# Designing a minibinder against ribosomal silencing factor RsfS

The target is RsfS from Gammaproteobacteria, a protein that keeps the two ribosomal subunits from joining. Its binding site here spans a face of beta strands and the neighbouring loops and helices.

Target sequence: MQTEEIKQLVINALEDLKAKDITVIDVRGRTSVTDYMILATGTSKKHAQAVCDNASAEAKAKGLKPLGAEGRDSSDWMLLDLGDVIVHVMTEQARHFYDLERLWGEPSEAQEVQKSQEDAE

Starting binder, 90 residues: MSPEEKRKIEQNKEVVRSFIRELEERRDSITYEELEELIREYDEKYGRKDPLGMDIFYMAMKIAKTHKGERVADIVDEMLSFARMMLARM

Folding the sequences together gives this model.
Amino acid sequence: MQTEEIKQLVINALEDLKAKDITVIDVRGRTSVTDYMILATGTSKKHAQAVCDNASAEAKAKGLKPLGAEGRDSSDWMLLDLGDVIVHVMTEQARHFYDLERLWGEPSEAQEVQKSQEDAE
Amino acid sequence: MSPEEKRKIEQNKEVVRSFIRELEERRDSITYEELEELIREYDEKYGRKDPLGMDIFYMAMKIAKTHKGERVADIVDEMLSFARMMLARM
């Protein structure tokens, strides 16, 4: 399954369960561990867990076995590793405190240029 | 930022600095198996207590597994680059 297909599958799965503040961070050029990080916010721990579980289930339905998953039990921050895409689903409090956009996705020139080119075309 | 939040950030930074020091000191001598064990020790010490540590040490393990079979010193160098980036952005 290609990276762009995984990315879109995840975005759709997150939207289906009404996750908030869905943000895609292109991390190519910053690290080799993945291509994209997708951040999403759940309105509660239970909602965040359900959102993350749904993304995992949709990936599995397409034959993509997750490489790893963390934080499912009692965490404000769930991680789902789909290889080229890593999904982070957090409660609103965790999203603001840990500021993952600053850690991974503070707008880089490469990330901004890529988005601008996509919009222009 | 509250004093409690500042202490948590500084504690996270200290853990990452400690990890970097271990990697630097052992870069040329650590085996692949010892590297995985080092990451697991940090994950257990920190990742189970703080979600940021969970994220960082998950990524460190992913670096190790993605590059299994390469020269261990090269894997450590990539892991150092990652850990230094995280420390700088905290």

The binder's third helix lies across the target's strands, its fourth meets target L103 and W104, and its first rests against target F97. Structures and binding outcomes alike are computed from models of the complex, not measured. Each mutant carries one binder substitution and is compared with the working design, the best binder so far.

1. Does M86→Q make binding tighter, looser or the same? About the same, by prediction. In the fourth helix, methionine lies against target L103 and W104, whereas glutamine hydrogen-bonds to the L103 backbone. The polar contact may offset the lost packing, and the working design keeps methionine.

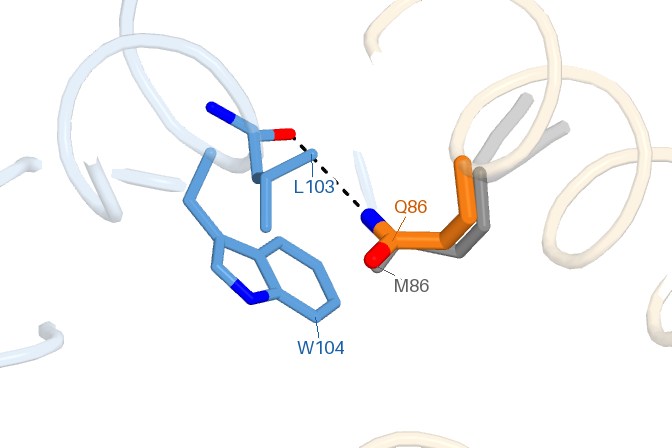
M86→Q beside target L103 and W104, with the old side chain gray, the new one orange and target residues blue. Only one of the repeated predictions is pictured each time, with dashes for its possible hydrogen bonds; the text counts only contacts that most of the models share.

2. Is the L52→Q mutant likely to gain or lose affinity? It is predicted to lose a great deal. Leucine, early in the third helix, nestles against target W77 and Y98. Glutamine instead meets target F97 and bonds to Y98 through its backbone, while binder P51 loses its packing on W77 and Y98. These rings probably need a nonpolar partner.

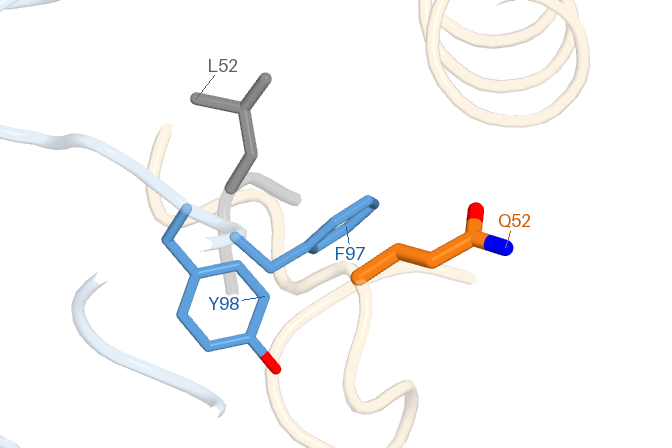
L52→Q near target F97 and Y98, with the old binder overlaid on the new pose.

3. Should R89→Y be considered a downgrade? Yes, a predicted downgrade. Arginine, ending the fourth helix, touches target L103 and makes a backbone hydrogen bond to target R102, but sits near the similarly charged target R30. Tyrosine removes that pairing and bonds to the target backbone at Y98 and D99. Binder K8, L52 and M86 all lose some packing, which may outweigh the gains.

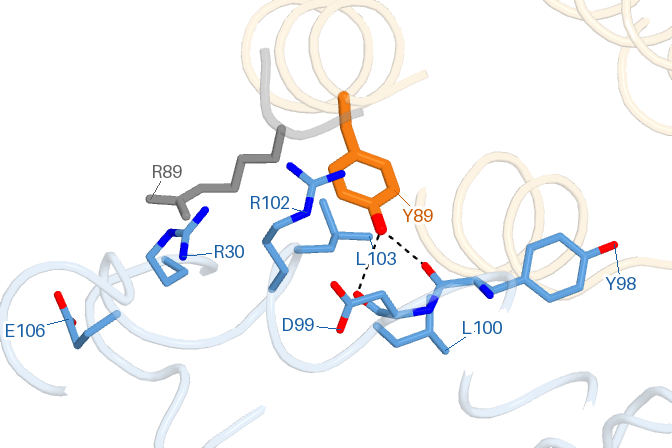
R89→Y among target R30, Y98, D99, R102 and L103.

4. Is the R89→W mutant a better binder than the working design? No, it is modelled as a poorer one. Tryptophan keeps arginine's backbone bond and spreads across target Y98, R102 and L103, but the hydrogen bonds from binder D50 to target Y98 and from binder D55 to target W104 disappear. A bulky ring here may disturb the fit elsewhere.

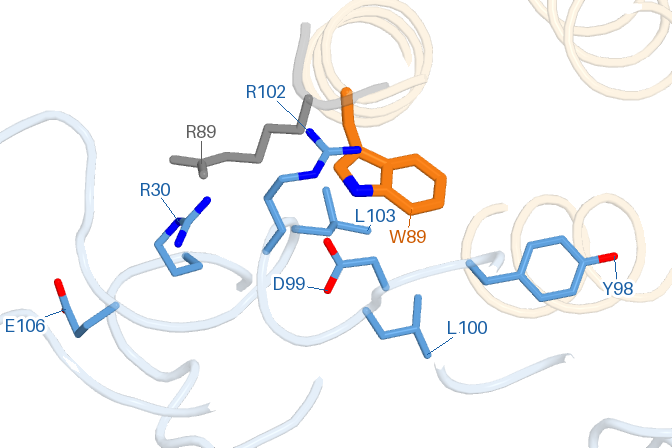
R89→W among target R30, Y98, R102 and L103.

5. If only mutants that improve binding are worth making, does F82→P qualify? It doesn't; predicted binding goes down. Both residues touch target W104, so the contacts alone do not explain the drop. Proline lacks the backbone NH that a helix relies on, and it plausibly strains the fourth helix.

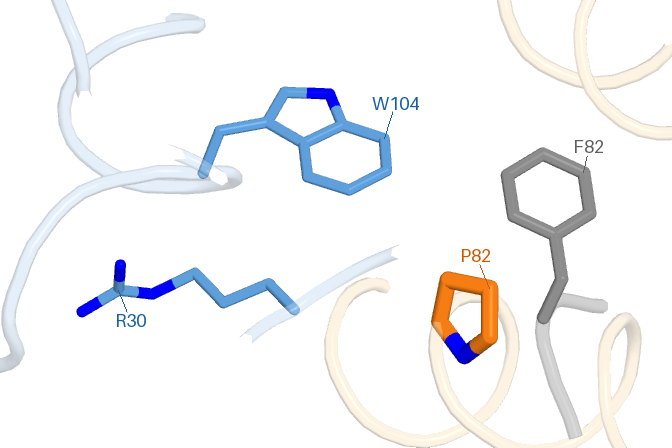
F82→P beside target R30 and W104.

6. True or false: R89→E boosts affinity? False; computed affinity falls. Glutamate turns the like-charge pairing with target R30 into a salt bridge and retains the contacts with target R102 and L103. That looks favorable, and the contacts leave the loss unexplained. The working design keeps arginine.

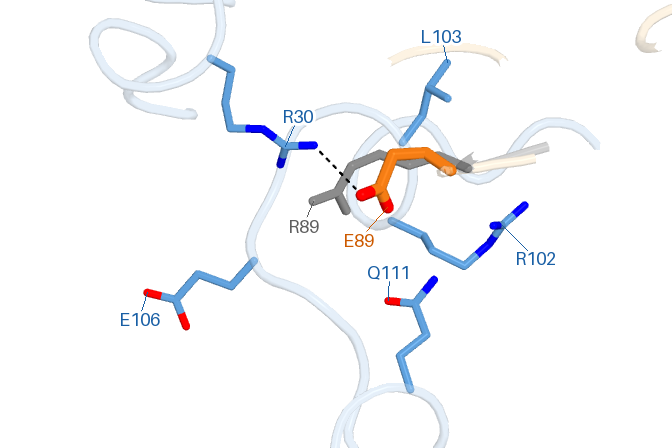
R89→E near target R30, R102 and L103.

7. What is the verdict on M59→W: tighter, looser or the same? Looser, in the prediction. Methionine reaches from the third helix into a nonpolar patch of target V33, M37, I86 and W104. Tryptophan also touches target T31 and T34, but binder K62 loses its hydrogen bonds to the target backbone at V33 and G83. The rigid ring may crowd a space that suits a flexible chain.

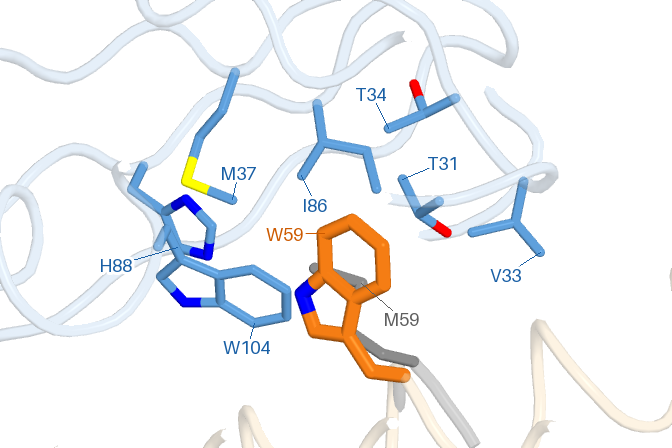
M59→W among target T31, V33, T34, M37, I86 and W104.

8. Would Y58→T be expected to gain or lose affinity? It is expected to lose heavily. Tyrosine, midway along the third helix, lies across target G68, E70, L79 and D81 and hydrogen-bonds to D81. The mutant cannot be placed reliably on the target, so its contacts are unknown. Threonine is probably too short to cover this surface.

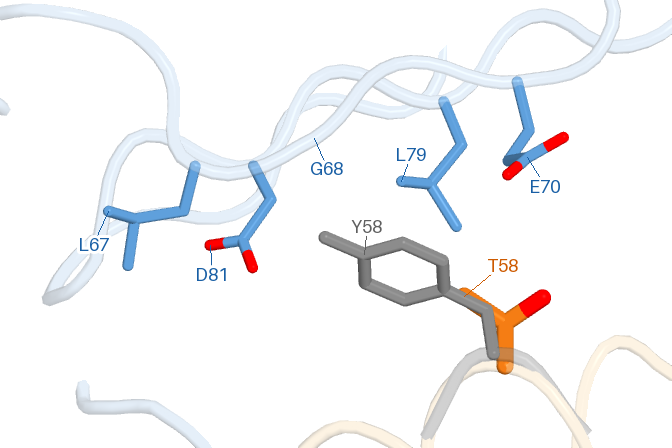
Y58→T near target G68, E70, L79 and D81, with the mutant overlaid on the earlier design's pose.

9. Is D55→Y a step down from the working design? No, it is a predicted upgrade. Aspartate, in the third helix, touches target W77 and hydrogen-bonds to target W104. Tyrosine does both and also reaches target H88 and L100. A ring seems to fill this largely nonpolar space better than a small charged group, even though some contacts lapse, including binder D50 with target Y98 and binder M86 with target W104. Y55 is carried forward.

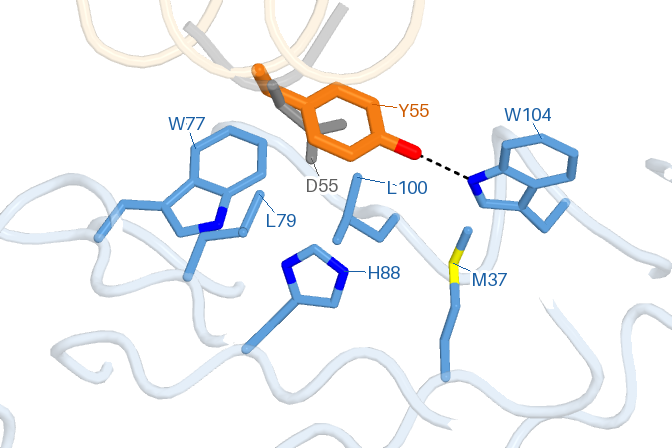
D55→Y among target W77, H88, L100 and W104.

10. Does Y58→N make a better binder? No, a far poorer one by prediction. Asparagine touches only target E70, giving up tyrosine's contacts with target G68, L79 and D81. As with threonine, a small polar group apparently cannot replace the ring's breadth and reach.

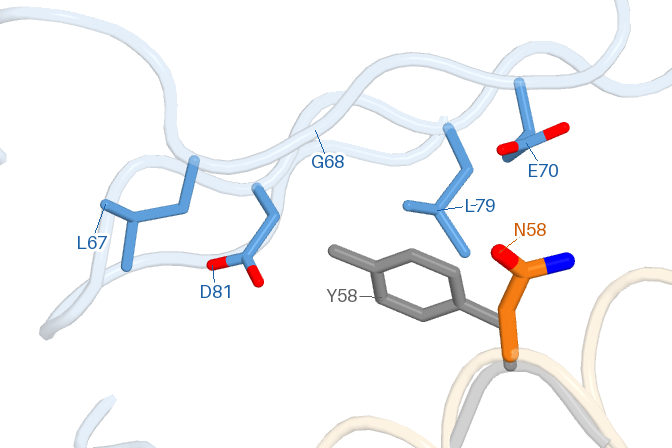
Y58→N near target G68, E70, L79 and D81.

11. On a budget reserved for improvements, does M1→E qualify? It doesn't; predicted binding is flat. The methionine at the binder's tip only grazes target F97, and glutamate finds no lasting partner. Little seems to be at stake here, and methionine stays.

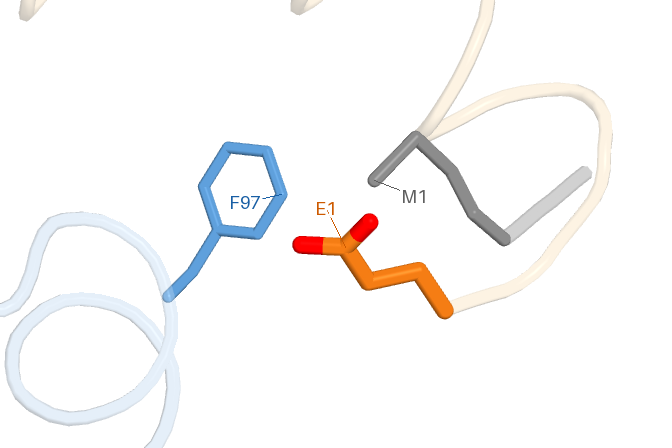
M1→E shown with target F97.

12. Is it true that M86→Q raises affinity now that binder Y55 is in place? True; modelled affinity goes up. Methionine by now rests only on target L103, which glutamine merely brushes. Elsewhere, binder D50 regains its bond to target Y98, binder M59 meets target M37, and binder M85 meets target L103. The benefit may be indirect, and methionine may be easier to spare without its W104 contact. A substitution that is neutral in one setting can thus help in another, and Q86 joins the working design.

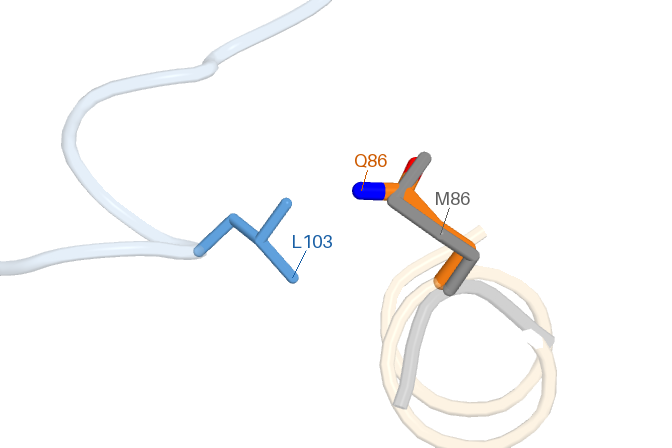
M86→Q beside target L103.

13. Is binding tighter, looser or unchanged with M90→I? It is predicted to be looser. The binder's last residue has no stable contact in the working design, while isoleucine settles against target F97 and Y98. However, binder E5, D50 and L52 lose contacts with target F97, Y98 and W77, respectively. The new packing may displace more useful interactions.

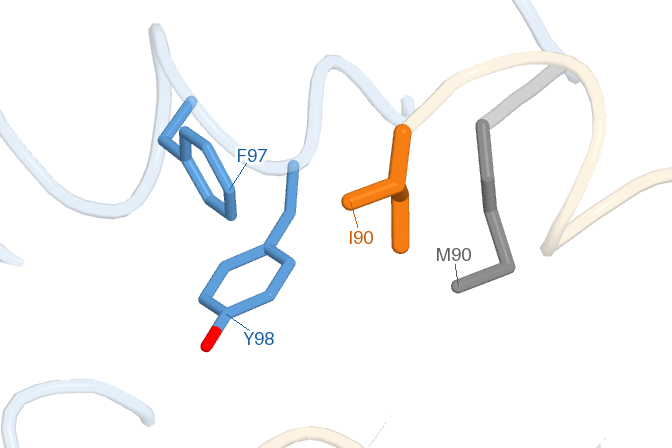
M90→I beside target F97 and Y98.

14. Is M85→L likely to gain or lose affinity? Likely neither; computed affinity holds. Methionine in the fourth helix lies against target L103 and W104, whereas leucine only skims L103. That packing appears to contribute little, and the working design is unchanged.

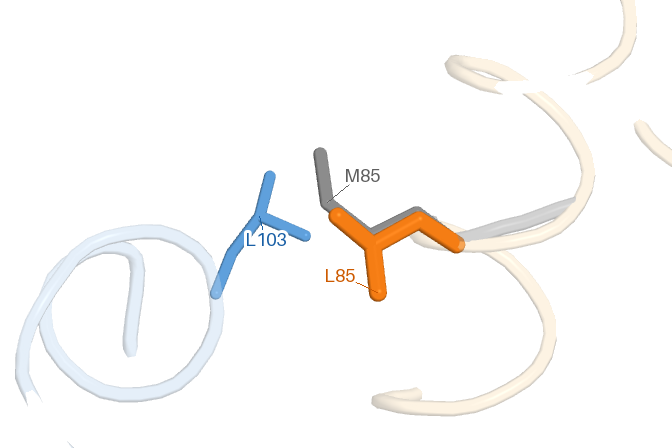
M85→L near target L103, with the old binder overlaid on the new pose.

15. Does K62→V count as a downgrade? Yes, a large predicted one. Lysine extends from the third helix to form a salt bridge with target D81, hydrogen-bond to the backbone of target V33, and lie along V33 and target I86. The mutant has no dependable modelled position on the target. Short, uncharged valine presumably cannot supply lysine's reach or its polar contacts.

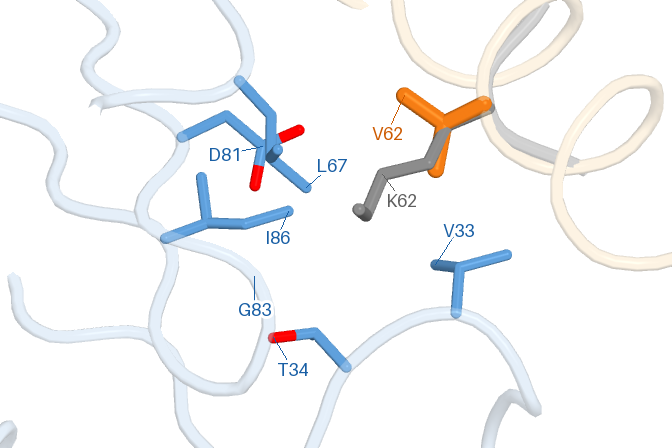
K62→V near target V33, D81 and I86, with the mutant overlaid on the earlier design's pose.

16. Does the D50→Y mutant bind better than the working design? No, they are predicted to be on par. Aspartate, in the loop before the third helix, hydrogen-bonds to target Y98, while tyrosine makes no persistent contact. Either that bond is worth little or other changes compensate, such as a new bond from binder E5 to target Q93. The substitution is not kept.

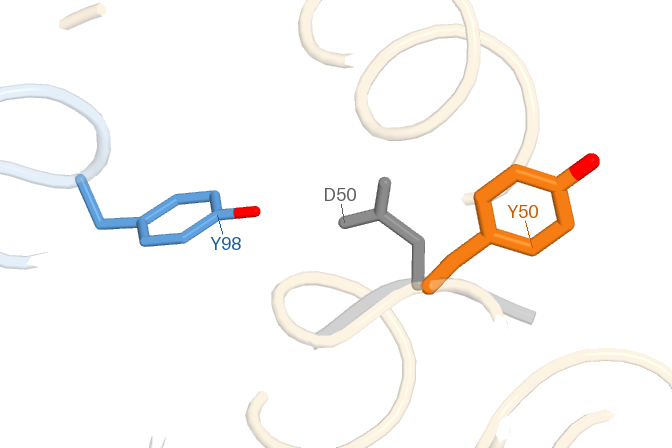
D50→Y shown with target Y98.

17. If only stronger binding earns a place, does D50→E qualify? It qualifies; predicted binding goes up. Glutamate keeps the charge and the hydrogen bond to target Y98, and also rests against that residue. Its extra methylene may allow a more comfortable reach from the loop. E50 is carried forward.

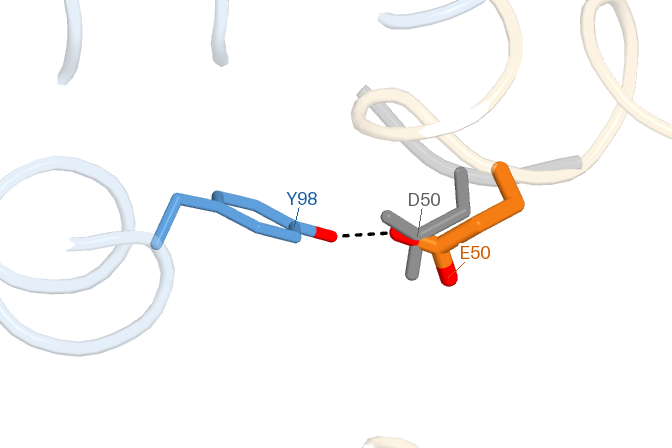
D50→E beside target Y98, with the old binder overlaid on the new pose.

The best design overall combines D50→E, D55→Y and M86→Q. It is predicted to bind far better than the start, and its interface is modelled with confidence. In this model, binder Q86 lies against target L103 and hydrogen-bonds to its backbone.

Final sequence: MSPEEKRKIEQNKEVVRSFIRELEERRDSITYEELEELIREYDEKYGRKEPLGMYIFYMAMKIAKTHKGERVADIVDEMLSFARMQLARM

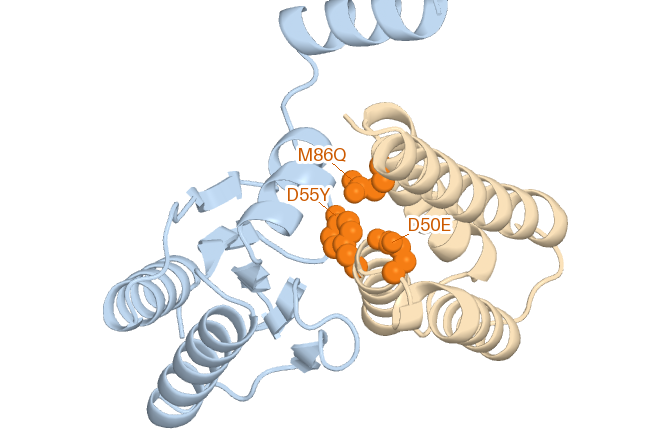
The whole final complex, with the target pale blue, the binder pale orange and the side chains that differ from the start as orange spheres.

The predictions favor a binder anchored by its third helix. They call for nonpolar L52 against target W77 and Y98, aromatic Y58 across the strands, and long, positive K62 beside target D81; replacing these brings the largest predicted losses. They also prefer tyrosine at binder position 55, reaching target H88 and L100, and flexible methionine over tryptophan at 59.

Around that core, they favor glutamate at binder position 50, phenylalanine at 82, arginine at 89 and, once Y55 is present, glutamine at 86. Positions 1 and 85 tolerate the substitutions tried. They disfavor glutamine at 52, short side chains at 58 or 62, proline at 82, aromatic rings or glutamate at 89, and isoleucine at 90. An added contact does not by itself promise better predicted binding, so check what the rest of the interface gives up.